Q: How does a nanobody grip a site made largely of proline, serine and alanine, with so few large side chains to bury? The target is a cupin domain-containing protein from Streptomyces.

Target: MTDHDAHDAPPVESAARTESPHTSLGTLIQEHLRRAASSPAGLSIAALPTGQLGLLTQHLVALRAGASLPDHENPGDATVLVLRGKVEVRTGTDFWTGTTGELLVVPPARHSLEAVEEAAVLLSVVKAR

Starting nanobody: EVQLVESGGGLVQPGGSLRLSCAASDYTFSDYSMGWYRQAPGKGREFVAAINYRGVTNYADSVKGRFTISRDNSKNTVYLQMNSLRAEDTAVYYCAAEHEYRIGEIYWGQGTQVTVSS

A model of the two together, with the target as the first chain:
């Protein structure tokens, strides 16, 4: 892959001020929950720094209670780690509910994610190839 | 860029009703999540209600059961039906729009005044 992120649809809340190899998710979670609360979609999404090869993408997704990410398919392996609150992931008629600290390995089929209560998740995707 | 125009505000007695409308200028209106927000004098803007592009609604606790958000994609319009109005509902009400593929880019209307007074 020769570009950075071919599926960079979400708005980016820059972490360009960090000078170190780490990112503080606690501060970002609070800020993005605040932004989600004032969003008509009930969402705030931040791309996080990852490795130099651009194969791994990670997004912090904050959701107001009842907000959802639309149905989509992942271009490769994907996981959802619940950082705060409670979410539901649906694939067709099947669903899984997760709370803080729980990790879901997402199948490649179309799925959606809904916040059962105010929530934040880490979405990780490794593109095939 | 979408333009939003609110209407339907006014003066109403406690217990009364008003219906707000927000007309959008963008023919891709069905791709937008829409929301209503309000700002009382001396206070910050607060969330009232939202309806996403798929029709799923959310409400602030303070308005649940009294307010109903709806949309008519054929008219590029979102509505807020406000029943059982109270003095604390007095505020400027703003329509907001956010495209499903551009989360974080929020467009705002000019606002419409709602005053609930005896």
């Amino acid at each position: 892959m020769t570009d950075h992120d071919a599926h960079d649809a979400p708005p980016v809340e820059s972490a360009a001020r960090t000078e170190s190899p780490h990112t503080s998710l606690g501060t970002l979670i609070q800020e993005h929950l605040r932004r989600a609360a004032s969003s008509p979609a009930g969402l705030s999404i931040a791309a996080l720094p990852t490795g130099q090869l651009g194969l791994l993408t990670q997004h912090l997704v904050a959701l107001r209670a009842g907000a959802s990410l639309p149905d989509h398919e992942n271009p490769g392996d994907a996981t959802v780690l619940v950082l705060r609150g409670k979410v539901e992931v649906r694939t067709g008629t099947d669903f899984w509910t997760g709370t803080t600290g729980e990790l879901l390995v997402v199948p490649p089929a179309r799925h959606s994610l809904e916040a059962v209560e105010e929530a934040a998740v880490l979405l990780s995707v490794v593109k095939a190839r | 860029e979408v333009q939003l125009v609110e209407s339907g505000g006014g003066l109403v007695q406690p217990g009364g009703s008003l219906r707000l409308s927000c007309a959008a200028s963008d023919y891709t209106f069905s791709d937008y999540s829409m929301g209503w927000y309000r700002q009382a004098p001396g206070k910050g803007r607060e969330f009232v209600a939202a309806i996403n592009y798929r029709g799923v609604t959310n409400y602030a606790d303070s308005v649940k059961g009294r307010f109903t958000i709806s949309r008519d994609n054929s008219k590029n319009t979102v509505y807020l039906q406000m029943n059982s109005l109270r003095a604390e509902d007095t505020a400027v009400y703003y329509c907001a729009a956010e495209h499903e593929y551009r989360i974080g880019e929020i467009y705002w209307g000019q606002g419409t005044q709602v005053t609930v007074s005896s």

A: It has to fit closely around small side chains and find hydrogen bonds to hydroxyls and backbone. No experiment backs what follows: structures and outcomes alike are computed. Numbering runs sequentially along each chain, without an antibody scheme.

At the start, binder Ser33, Tyr37, Ala50, Glu98 and Ile106 surround the target's loop residue Pro40, with Tyr37 and Glu98 also hydrogen-bonding to that stretch. Each candidate is compared with the template, the best design so far.

Q: Is the binder predicted to be weaker or stronger with Met34→Phe + Val56→Thr + Ile106→Asn?

A: Much weaker, with no reliable docking. Met34 in CDR1 grazes target Pro40, Val56 in CDR2 grazes Gly66, and Ile106 in CDR3 rests against Pro40. Polar asparagine may suit the proline ring poorly, but the mutations cannot be judged separately.

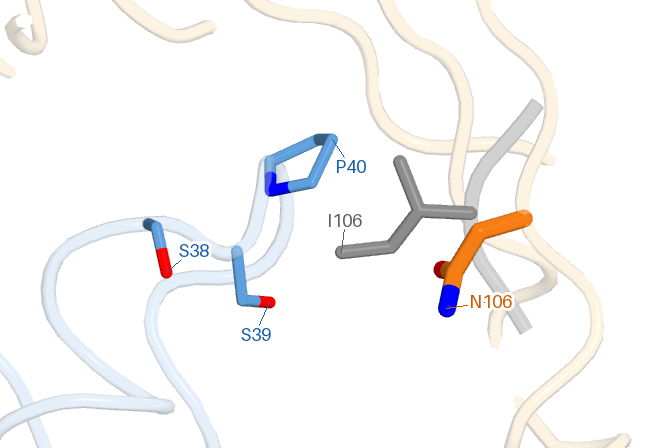
Ile106→Asn on the template's pose near target Ser39 and Pro40, with the old side chain gray, the new one orange and the target blue. In every panel, a dashed line is a polar contact in that particular model; the text follows the consensus of the predictions, so the two can differ.

Q: What is the computed verdict on Asn58→Arg + Ala96→Leu + Arg102→Tyr?

A: Strongly detrimental; no trustworthy complex emerges. Asn58 in CDR2 hydrogen-bonds to the backbone of target Ala65, while in CDR3 Ala96 skims Pro40 and Arg102 has no lasting contact. Arginine could be repelled by target Arg64, or leucine could be too bulky.

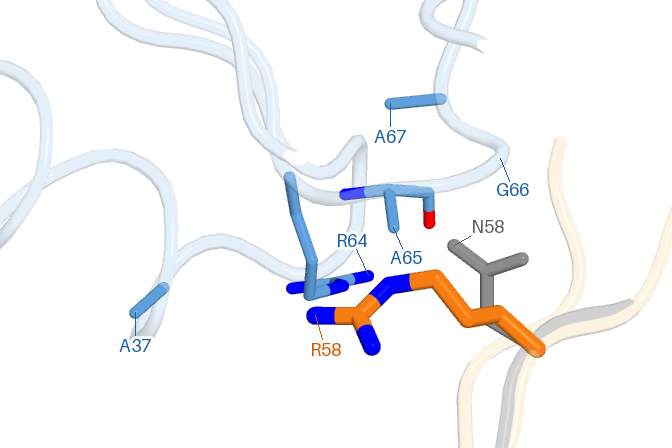
Asn58→Arg on the template's pose near target Arg64 and Ala65.

Q: Is modelled binding preserved, improved or reduced following Ala96→Ser?

A: Sharply reduced, and the placement becomes uncertain. Ala96 only brushes target Pro40, so contacts explain little. The added hydroxyl may be unwelcome in a sheltered spot at the base of CDR3.

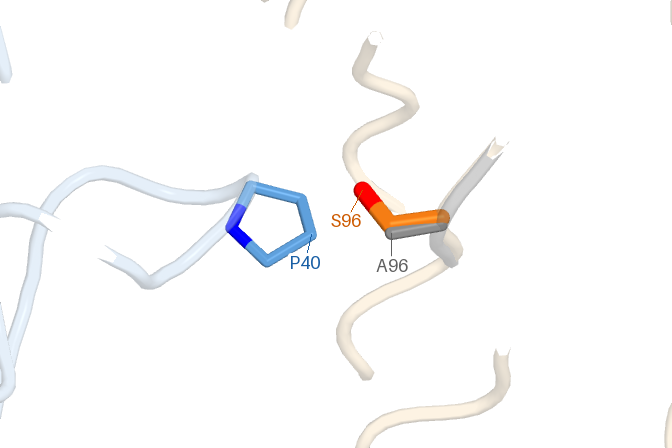
Ala96→Ser on the template's pose beside target Pro40.

Q: Suppose I order Glu98→Ser + Ile103→Pro + Gly104→Thr. Should I expect better or worse binding?

A: Far worse, with no dependable pose predicted. All lie in CDR3. Glu98 hydrogen-bonds to target Ser39 and the Ala41 backbone, Ile103 lies against Leu43 and Ile45, and Gly104 has no stable partner. Serine may be too short and proline may distort the loop, though neither is tested alone.

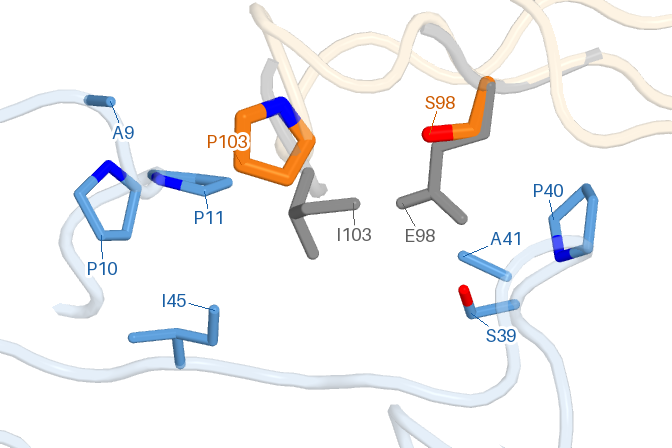
Glu98→Ser and Ile103→Pro on the template's pose near target Ser39, Ala41 and Ile45.

Q: Does Ile106→Glu retain, exceed or fall short of the template's predicted binding?

A: It falls far short, without a credible docking. A carboxylate replaces the hydrocarbon that covers target Pro40. Together with the earlier asparagine candidate, this suggests that the position needs a nonpolar side chain.

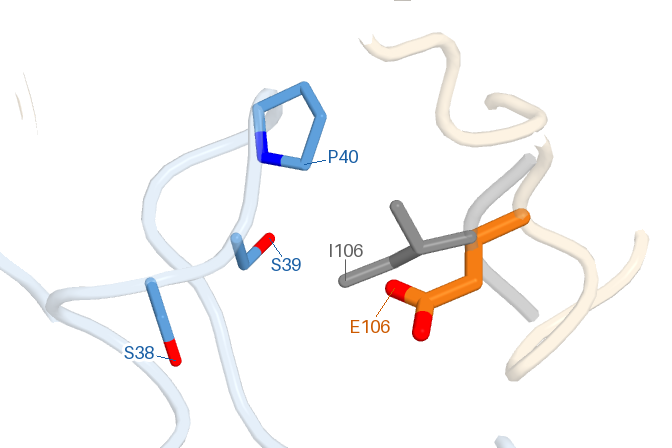
Ile106→Glu on the template's pose near target Ser39 and Pro40.

Q: Weaker or stronger in the predictions: Ala97→Thr + Tyr101→Phe + Gly104→Ser?

A: Much weaker, and the binder finds no clear position. Of these CDR3 residues, Ala97 touches target Pro40 lightly and the others make no steady contact. The contacts offer no explanation; a change in loop shape is possible.

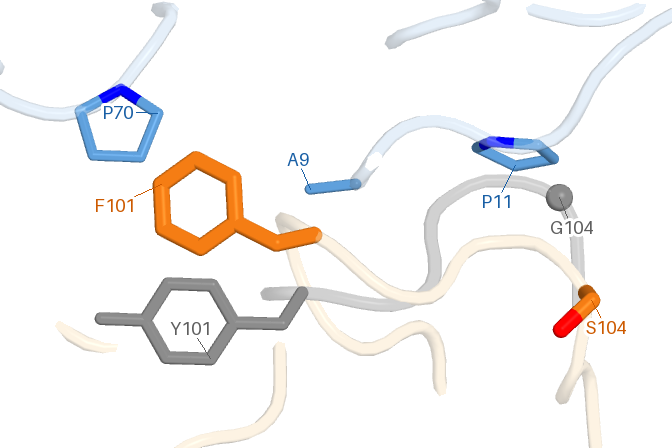
Tyr101→Phe and Gly104→Ser on the template's pose near target Pro11 and Pro70.

Q: And the predicted verdict on Ile103→Gly?

A: Heavily detrimental, leaving the pose in doubt. Glycine removes the side chain that meets target Leu43 and Ile45, a hydrophobic patch on a strand. Losing that cover, and perhaps loosening CDR3, probably accounts for it.

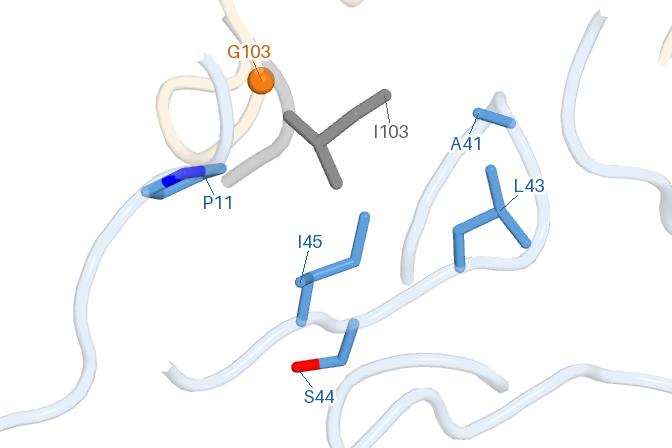
Ile103→Gly on the template's pose near target Leu43 and Ile45.

Q: Following Gly104→Lys, is computed binding preserved, improved or reduced?

A: Greatly reduced, with no convincing complex. Gly104 has no persistent target contact to lose. Since the threonine and serine candidates also fare badly, albeit with other mutations, CDR3 may need a backbone bend that glycine makes easily.

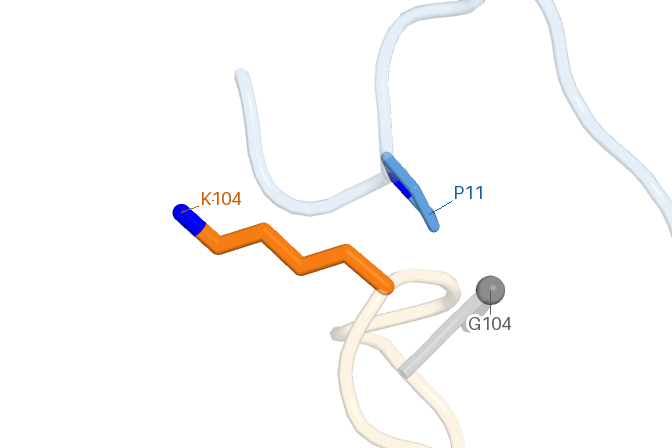
Gly104→Lys on the template's pose near target Pro11.

Q: If I order Val56→Ile + Asn58→His + His99→Glu, is it predicted to bind better or worse?

A: Far better, and it becomes the template. Ile56 presses against target Gly66, which valine only grazes. His58 trades asparagine's hydrogen bond to the Ala65 backbone for packing against Arg64. Position 99 in CDR3 has no steady contact either way, and binder Glu98 loses its bond to Ser39.

Closer packing by CDR2 may outweigh the lost bonds, since glycine leaves room for a longer neighbor and a ring can lie along arginine. Still, no single mutation can take the credit.

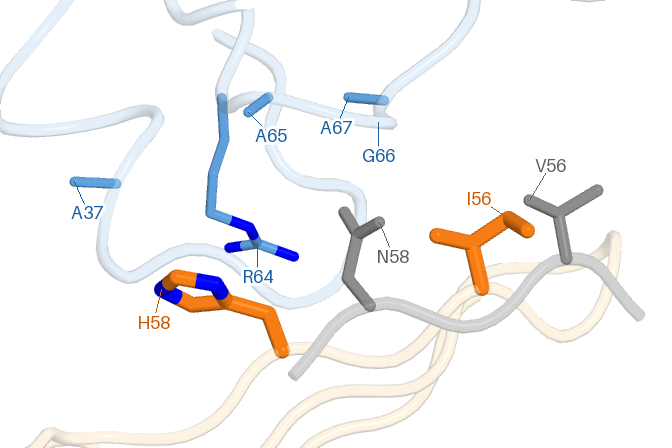
Val56→Ile and Asn58→His near target Arg64, Ala65 and Gly66.

Q: Does Asn52→Tyr retain, exceed or fall short of this template's modelled binding?

A: It falls far short, and the docking is unreliable. Asn52 in CDR2 lightly touches target Pro40 and Ala41 in one segment, and Gly66, Ala67 and Ser68 in another. A large ring probably does not fit between them.

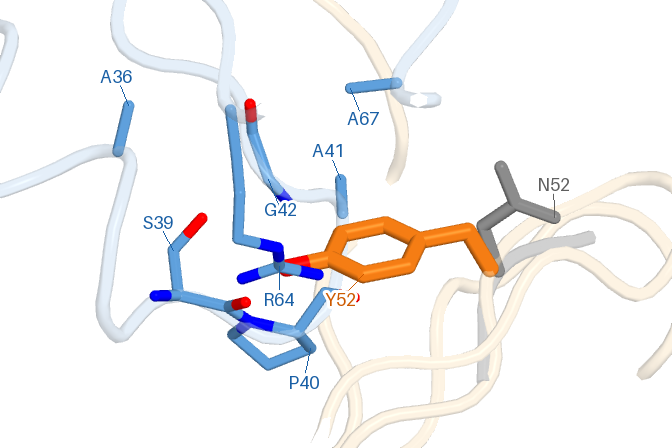
Asn52→Tyr on the template's pose near target Pro40, Ala41 and Ala67.

Q: Is Asn52→Val expected to bind more weakly or more strongly?

A: Much more weakly. Valine still brushes target Pro40 and Ala41, but no longer Gly66 through Ser68. Elsewhere, binder Phe47 shifts from Ser38 to Arg64 and Glu98 regains its bond to Ser39, while Tyr37 loses its packing on Pro40 and Tyr101 on Pro70. Valine is close to asparagine in size, so shape or polarity seems to matter too.

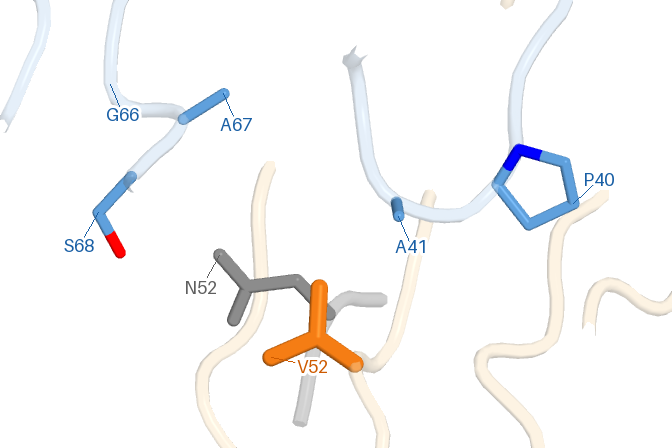
Asn52→Val near target Pro40, Ala41 and Gly66 through Ser68.

Q: What verdict do the predictions give Ala50→Val?

A: Severely detrimental, with no well-defined pose. Ala50 in CDR2 sits directly against target Pro40. Valine is also nonpolar, so crowding by its extra methyl groups is the likely cause.

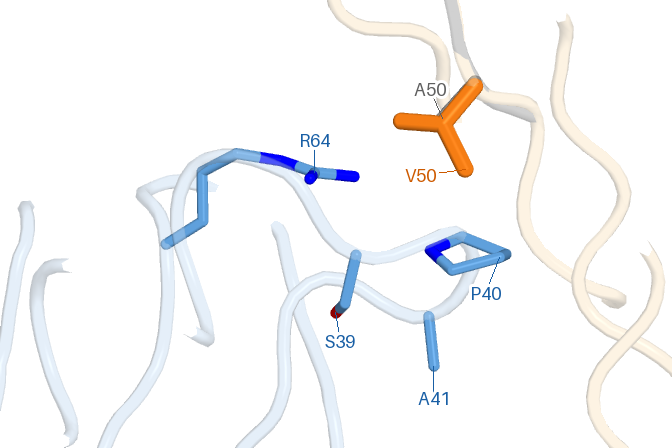
Ala50→Val on the template's pose near target Pro40 and Arg64.

Q: Is predicted binding preserved, improved or reduced with Glu100→Val?

A: Improved, and the mutation joins the template. This CDR3 position rests on target Pro70 both before and after. Valine presumably suits the nonpolar ring better, sparing the cost of partly shielding a charge from water.

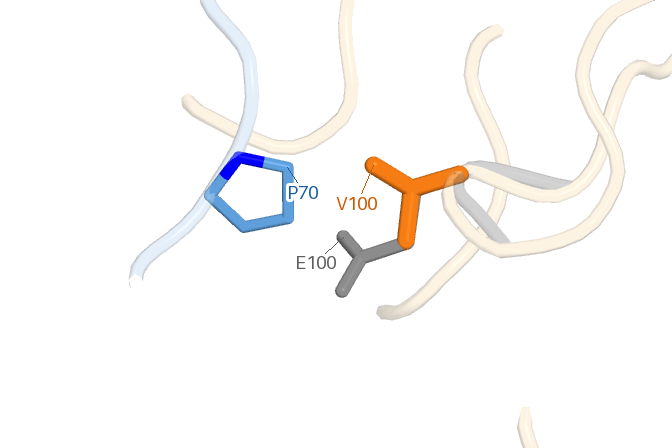
Glu100→Val beside target Pro70.

Q: Would an order for Gly35→Thr + Tyr53→His + Arg54→Tyr get me better or worse predicted binding?

A: Far worse, with no secure placement. Gly35 in CDR1 skims target Pro40. In CDR2, Tyr53 hydrogen-bonds to Ser68 and leans on Pro70, while Arg54 grazes Ser68 and Glu114. Threonine might crowd Pro40, or histidine might miss Ser68; the cause is unresolved.

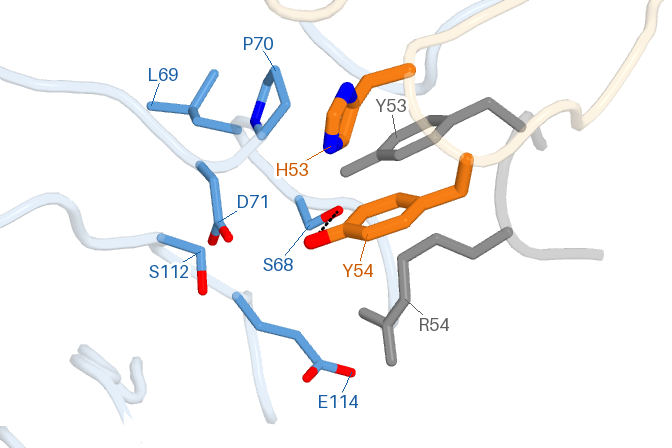
Tyr53→His and Arg54→Tyr near target Ser68, Pro70 and Glu114.

Q: Does Met34→Ile + Ile51→Pro + His58→Phe retain, exceed or fall short of the template's computed binding?

A: It falls far short, and no pose is persuasive. Met34 and Ile51 have only glancing contact with target Pro40, while His58 lies against Arg64. Proline could disrupt the strand leading into CDR2, so phenylalanine is not necessarily to blame.

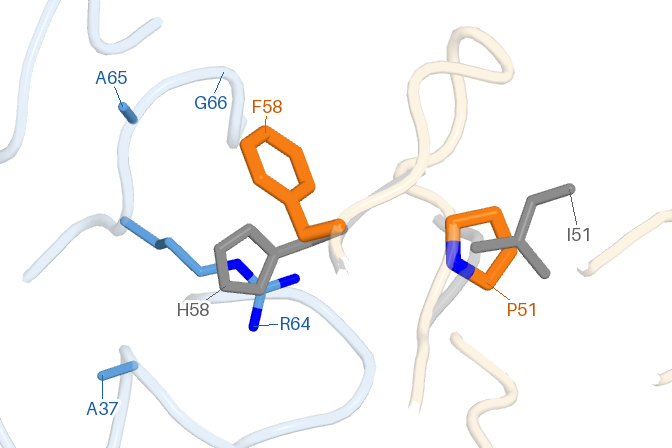
Ile51→Pro and His58→Phe on the template's pose near target Arg64 and Gly66.

Q: Which design comes out best overall?

A: The one carrying Val56→Ile + Asn58→His + His99→Glu + Glu100→Val. It is predicted to bind far better than the start, with a confidently modelled interface.

Final nanobody: EVQLVESGGGLVQPGGSLRLSCAASDYTFSDYSMGWYRQAPGKGREFVAAINYRGITHYADSVKGRFTISRDNSKNTVYLQMNSLRAEDTAVYYCAAEEVYRIGEIYWGQGTQVTVSS

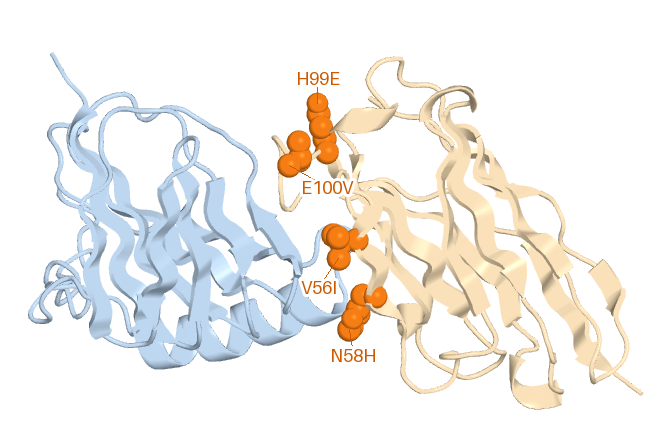
The final complex, with the target pale blue, the binder pale orange and the mutated side chains as orange spheres.

Q: What does this target want from a binder?

A: The predictions favor a snug pocket around target Pro40, lined by binder Ser33, Tyr37, Ala50, Glu98 and Ile106, with position 50 small and 106 nonpolar. Tyr37 and Glu98 anchor it by hydrogen bonds to the backbone of Ser38 and Ala41, and framework Phe47 rests on Ser38.

Beyond that pocket, they favor hydrophobic Ile103 over target Leu43 and Ile45, and uncharged Val100 with Tyr53 and Tyr101 around Pro70, Tyr53 also bonding to Ser68. Binder Ile56 near Gly66, His58 against Arg64 and Glu99 are supported only as a set.

They favor keeping binder Asn52, Ala96 and Gly104 despite their slight or absent contacts. What they suggest avoiding is extra bulk near Pro40, charge against either proline, and stripping the side chain that covers Leu43 and Ile45.